Designing a minibinder against a DUF6197 family protein

A surface that mixes aromatic rings, small aliphatic side chains and charged groups poses a chemical problem: a binder must cover the nonpolar parts without stranding polar groups away from water. The site considered here, on a DUF6197 family protein from Mycobacterium marinum, presented such a mixture across helices, strands and loops.

Target sequence: MSENTAADVLQALSLAREFLGRQPELPKGEAFKWINHWPCLCIVAAITAVSPTSRIRDGALDATRRALPRRFSRIEDYNDQATISEARELLQRAKDHALAVRVA

The starting minibinder, 78 residues long: NKKLVKEIKKLLKALIKAASKKNKKLSKAEREDAVDDAKWKLEIVEFAEKPEEAEPEWYELMRKIVKVILKQLKKLKK

Structure prediction before any mutation:
């Protein structure tokens, strides 16, 4: 992954984490749900919404998938059991993974 | 809220245009994906207006996000 691409992936993960942190709940079983006048997104949808290209989106999703607890292979499965706080921590770990790849 | 929403829609339409333009970094398929993603974002904003408007803070956050994305796509033109 190029240095420019890695920086853009980190930015996408940061924006997704910020977006999720402002919403009251994490939608379960769907990408999008209205909750108390807030259009809430699931983890995958939030990453998609903040990504400028499919390359950046896929890089951010890959980093997030690598940050999943070992019992989960899919982000969507984790999403449906996670709180907003847990989703934010997942995205922070994803940023840490993306930084490690850039350094290496 | 109406002025902010109009500004966001204008930015998203500019984003669709920027995503569609040929450049050295993105293939035709990647540009098509970026256009589809931008249109999806516009659909979300339009959906957020119904049946009633989303919180002003939601629109402010969306505007910030779209401006960042637009800046990133404009860098690809150099």
């Amino acid at each position: 992954m190029s240095e420019n691409t890695a920086a853009d992936v980190l930015q996408a993960l940061s924006l997704a984490r910020e977006f999720l942190g402002r919403q009251p709940e994490l939608p379960k079983g769907e990408a999008f749900k209205w909750i108390n006048h807030w259009p809430c997104l699931c983890i995958v949808a939030a990453i998609t919404a903040v990504s400028p290209t499919s390359r950046i989106r896929d890089g951010a999703l890959d980093a997030t998938r690598r940050a999943l607890p070992r019992r989960f292979s899919r982000i969507e499965d984790y999403n449906d059991q996670a709180t907003i706080s847990e989703a934010r921590e997942l995205l922070q770990r994803a940023k840490d993974h993306a930084l490690a790849v850039r350094v290496a | 809220n109406k002025k902010l929403v109009k500004e966001i829609k204008k930015l998203l339409k500019a984003l669709i245009k920027a995503a569609s333009k040929k450049n050295k970094k993105l293939s035709k398929a990647e540009r098509e994906d970026a256009v589809d993603d931008a249109k999806w974002k516009l659909e979300i904003v339009e959906f957020a207006e119904k049946p009633e408007e989303a919180e002003p803070e939601w629109y402010e956050l969306m505007r910030k996000i779209v401006k960042v994305i637009l800046k990133q796509l404009k860098k690809l033109k150099k």

All structures and binding effects described here were predicted, and none was measured. Each mutant of the binder was made from, and compared with, the best design so far, called the reference.

The first mutation, L73V, shortened a leucine in helix 3 that lay against target P52. It was predicted to be harmless, with no clear gain, so the starting design remained the reference. Valine still reached P52, which suggested that either aliphatic side chain could serve.

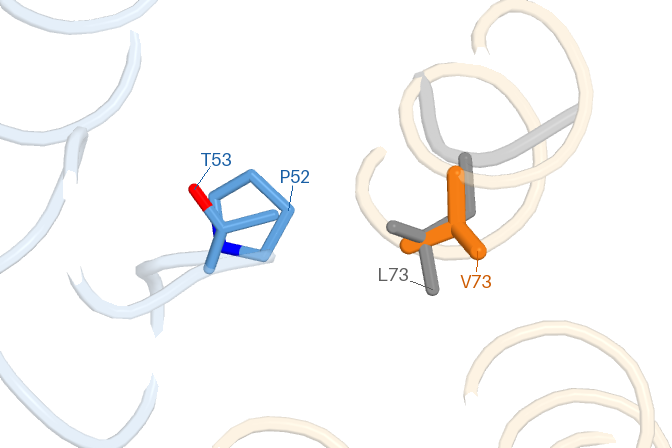
L73V is shown near target P52 and T53, with the old side chain in gray, the new one in orange and target residues in blue. In every panel, a dashed line is a polar contact in that particular model; the text follows the consensus of the predictions, so the two can differ.

D37N removed the charge from an aspartate in helix 2 that formed a salt bridge with target R57. The mutant came out ahead in the prediction and became the reference. Asparagine hydrogen-bonded to the target backbone at T48 and S51, while binder D33 took over the bridge to R57. An amide can donate hydrogen bonds where a carboxylate cannot, so the binder probably gained backbone recognition without giving up the charge pair.

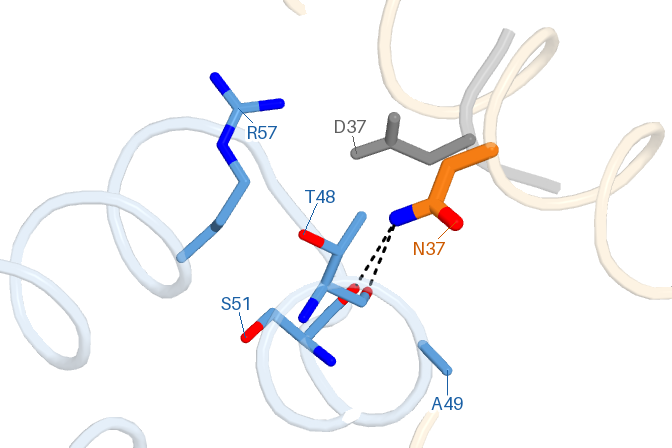
D37N is shown with target T48, A49, S51 and R57.

P51G replaced a loop proline that had no lasting contact with the target. The modelled interaction got much stronger, and the mutation was carried forward. Glycine made no lasting contact either, but binder A48 now met target W34, and binder E52 let go of target H37. A more flexible loop may have let its neighbors settle better, although the contacts alone did not explain so large a gain.

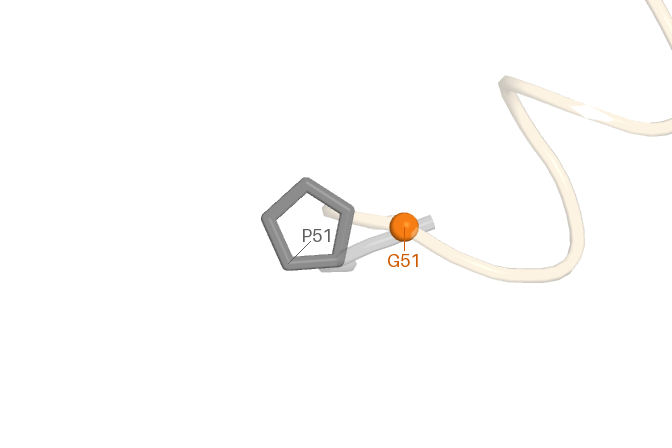
P51G is shown with no target residue near enough to be drawn.

F47I and L61F were made together. In helix 2, F47 rested on target F32 and W34; in helix 3, L61 touched target E18, F19 and R22. The pair was computed to be unfavorable and was dropped. The new F61 kept the leucine's partners, but I47 lost hold of the target, and binder W58 parted from target F19. Either lost aromatic packing or extra bulk in helix 3 could have been responsible.

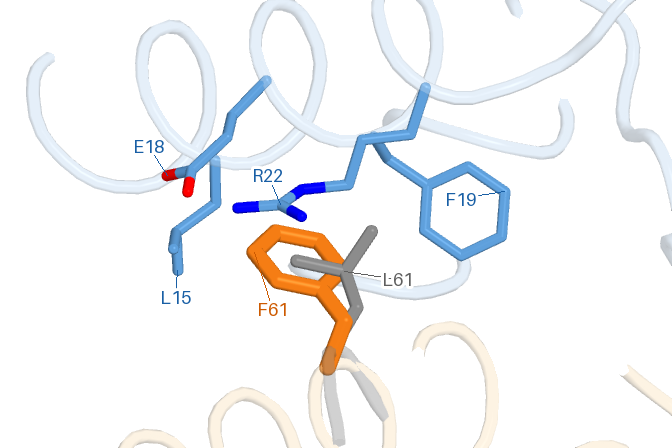
L61F is shown with target L15, E18, F19 and R22.

I69W enlarged a helix 3 isoleucine that sat against target V50 and P52. It was expected to reduce affinity greatly, and the reference stood. Tryptophan only grazed target A49, and binder L73 lost its contact with target P52. The indole was probably too large for a space that suited isoleucine.

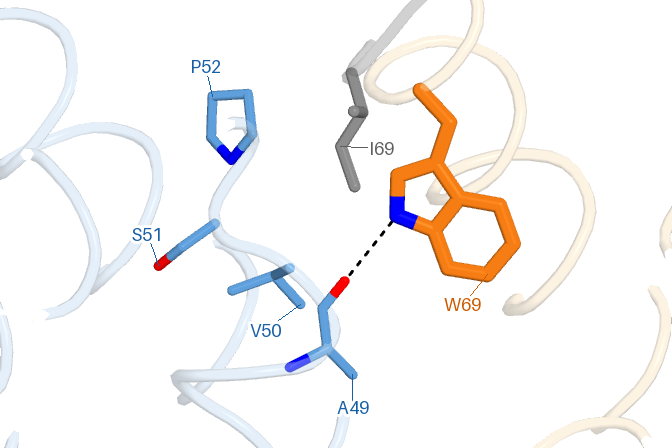
I69W is shown with target A49, V50, S51 and P52.

W40L exchanged a helix 2 tryptophan that covered target L41, A45, T48 and A49. This mutant fell far behind in the prediction and was discarded. Leucine found no stable partner, apparently lacking the reach and broad face needed to cover this patch of mostly small side chains.

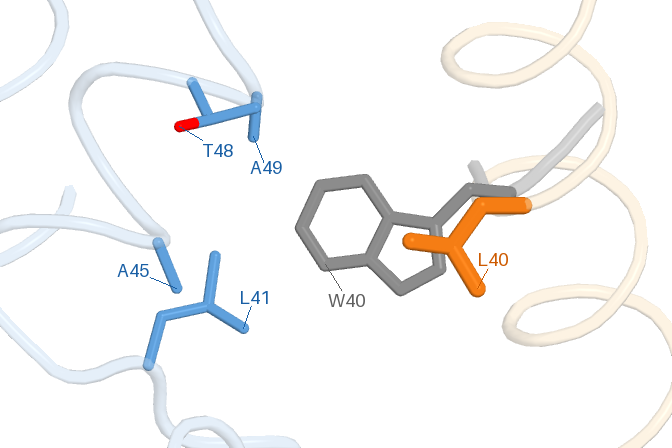
W40L is shown with target L41, A45, T48 and A49.

L26S put serine in place of a loop leucine that leaned on target T53. The mutation was predicted to be harmful and was not kept. Serine did not engage the target, and the distant hydrogen bond from binder Q72 to target Q11 also disappeared. Losing a little nonpolar cover was a plausible cause.

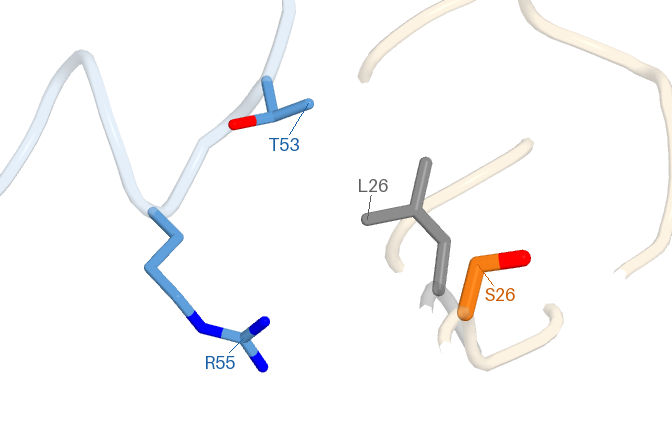
L26S is shown with target T53 and R55.

The next mutant combined E52D and I65V. Loop residue E52 touched and hydrogen-bonded to target W34, while I65 in helix 3 contacted target F19 and V50. The modelled interaction became much weaker, so neither mutation was retained. D52 stayed against W34 but lost that hydrogen bond, making one through its backbone to target H37; V65 kept V50 but no longer reached F19. Each side chain had lost a carbon, and shorter reach at either position may have mattered.

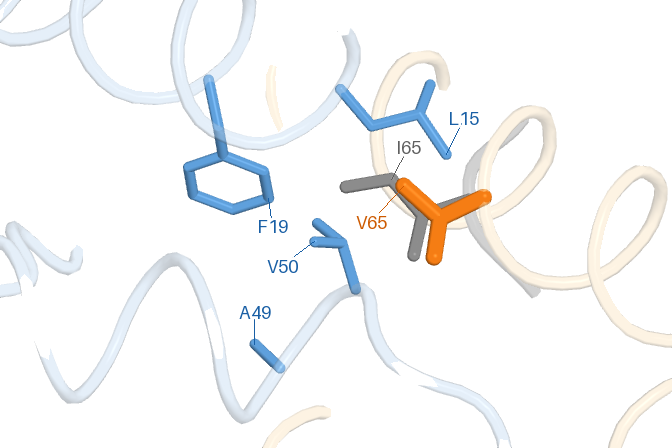
I65V is shown with target L15, F19, A49 and V50.

K25Y altered a loop lysine whose backbone hydrogen-bonded to target R55. The change was computed to be neutral, leaving the reference in place. Tyrosine made the same bond, presumably because a main-chain interaction depends little on the side chain.

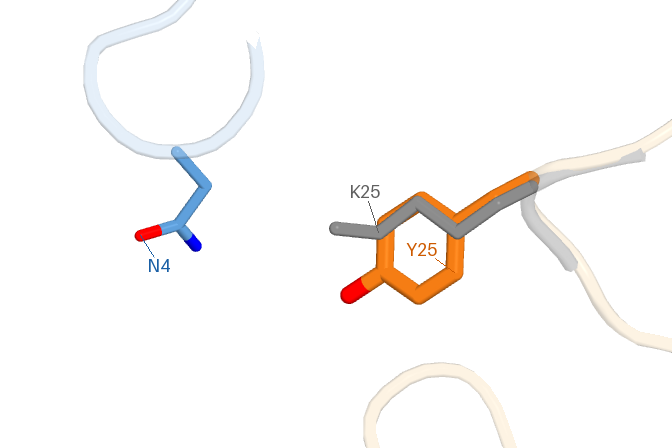
K25Y is shown with target N4.

E30D and I65D changed, respectively, a helix 2 glutamate paired with target R55 and the isoleucine lying on target F19 and V50. Together they were predicted to be very harmful and were rejected. D30 lost the salt bridge, D65 only brushed target A49 and V50, and binder I69 came away from V50. A carboxylate on a nonpolar patch was probably costly, though its effect could not be separated from that of the broken bridge.

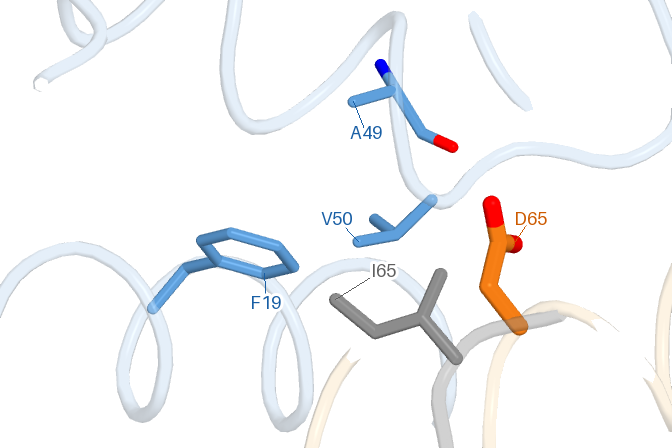
I65D is shown with target F19, A49 and V50.

L76K replaced a leucine near the end of helix 3 that made only glancing contact with target T53. A large reduction in affinity was expected, and the leucine stayed. Lysine did form a salt bridge with target D8, but the bridge from binder D33 to target R57 was lost amid other shifts. The contacts gave no clear explanation; perhaps the leucine supported the binder's own fold.

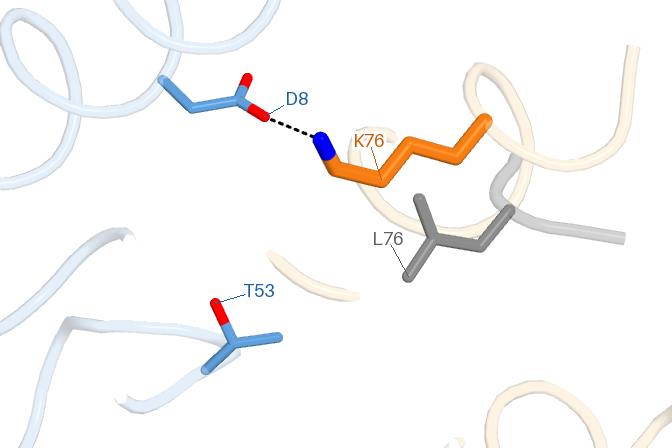
L76K is shown with target D8 and T53.

I44Y was paired with W58F. In helix 2, I44 scarcely reached target F32 and P39; in helix 3, W58 lay against target F19, W38 and P39 and hydrogen-bonded to the P39 backbone. The combination was computed to be favorable and became the reference. Y44 nestled against target F19, F32, P39 and L41 and took over the bond to P39, while F58 preserved the tryptophan's packing partners. The smaller ring may have made room for tyrosine, but neither mutation was tested alone. The gain came even though binder L26 left target T53 and binder D33 traded target R57 for hydrogen bonds to target S54.

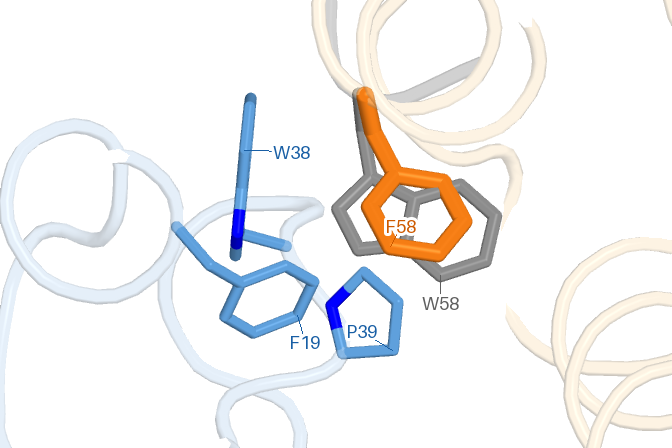
W58F is shown with target F19, W38 and P39.

V68I added a carbon to a helix 3 valine that touched target Q11 and L15. The mutant came out about level in the prediction and was not adopted. Isoleucine met the same residues, so the extra carbon seemed to find nothing new to cover.

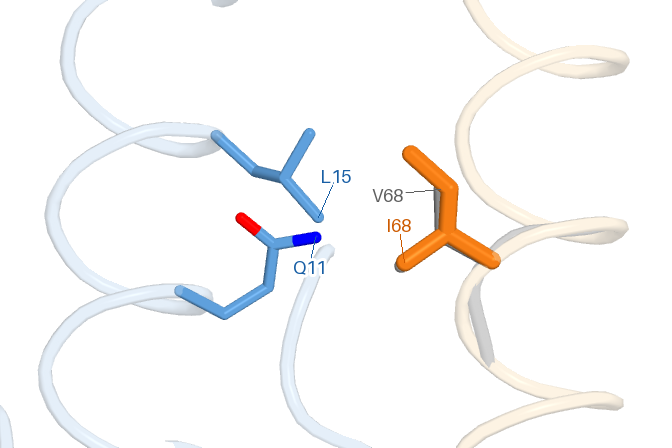
V68I is shown with target Q11 and L15.

L61Q and M62L changed neighbors in helix 3, where L61 contacted target E18, F19 and R22 and M62 skimmed F19. The modelled interaction got far weaker, and the reference was retained. Q61 kept F19 and R22 but lost E18, while L62 remained marginal. A polar amide may have been a poor cover for target F19, although replacing methionine could also have disturbed the binder's packing.

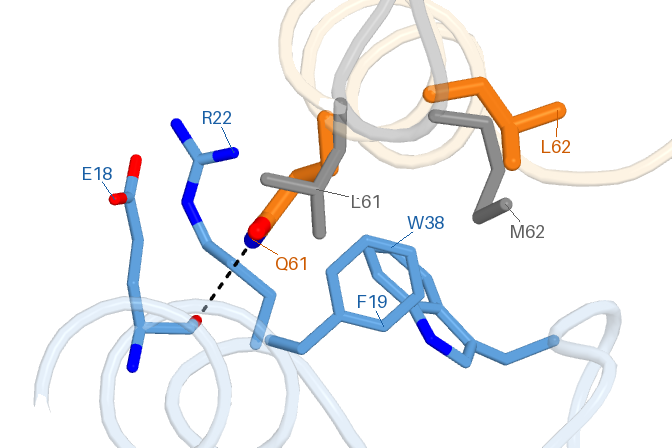
L61Q and M62L are shown with target E18, F19, R22 and W38.

Also in helix 3, E57D shortened a glutamate resting on target W38, and K64M replaced a lysine that formed a salt bridge with target E18. This double mutant was computed to be strongly unfavorable and was set aside. D57 still touched W38, and M64 lay against target L15 and E18. Nonpolar contact may have been a poor substitute for the charge pair, but aspartate's low helix propensity could have contributed too.

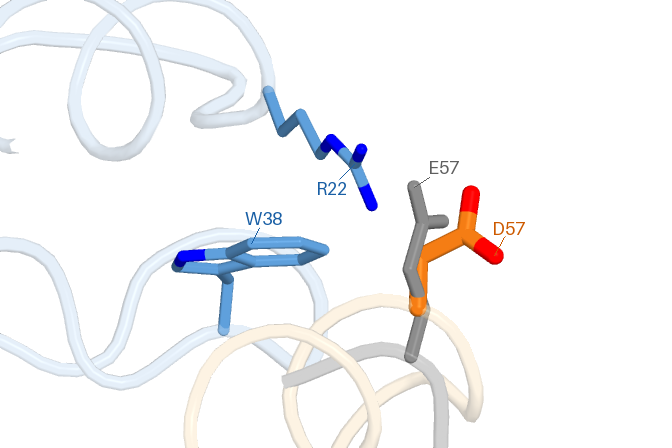
E57D is shown with target R22 and W38.

V68I was then combined with I69P, changing the valine on target Q11 and L15 and the isoleucine on target V50 and P52. The pair was expected to reduce affinity sharply and was not kept. I68 held the same partners, whereas P69 retained only P52. Since V68I alone had been neutral, proline was the likely cause: it has no backbone NH and tends to distort a helix.

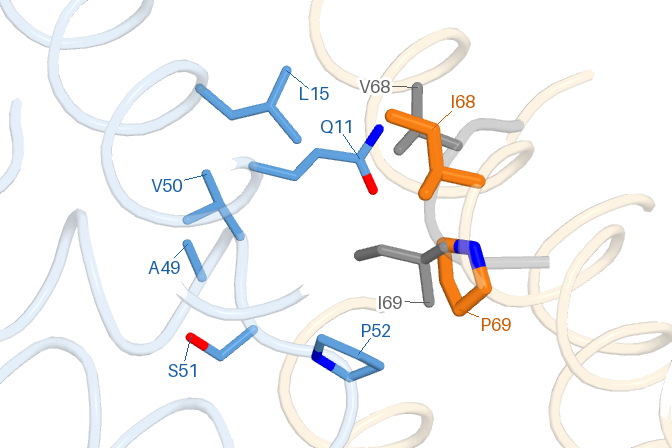
V68I and I69P are shown with target Q11, L15, A49, V50, S51 and P52.

The best design overall carried D37N, I44Y, P51G and W58F, and it came out far ahead of the start in the prediction, with a confidently modelled interface.

Its sequence: NKKLVKEIKKLLKALIKAASKKNKKLSKAEREDAVDNAKWKLEYVEFAEKGEEAEPEFYELMRKIVKVILKQLKKLKK

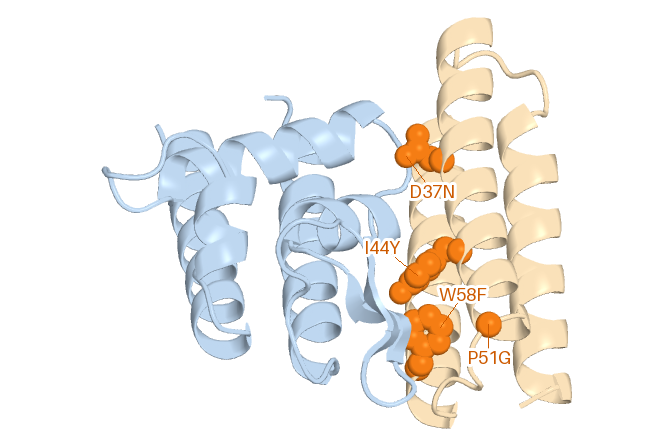
The whole final complex is shown with the target in pale blue, the binder in pale orange and the side chains that differ from the start as orange spheres.

The predictions favored a binder with aromatic side chains at the heart of the interface: W40 over target T48 and A49, F47 on target F32, and Y44 with F58 around target F19 and P39, the tyrosine also bonding to the backbone. Along helix 3, they favored medium aliphatic residues, with L61 on target F19, I65 and I69 on target V50, and valine or isoleucine at 68 against target L15. The evidence for binder positions 44, 47, 58, 61, 64 and 65 came only from double mutants.

Around this core, the preferred binder had a neutral amide at 37, glycine at loop position 51, lysine at 64 facing target E18, and leucines at 26 and 76, while positions 25 and 73 tolerated the substitutions tried. The predictions argued against shrinking binder W40, putting a bulky ring or proline at 69, and trading the nonpolar residues of helix 3 for polar ones, even when the trade offered a new salt bridge.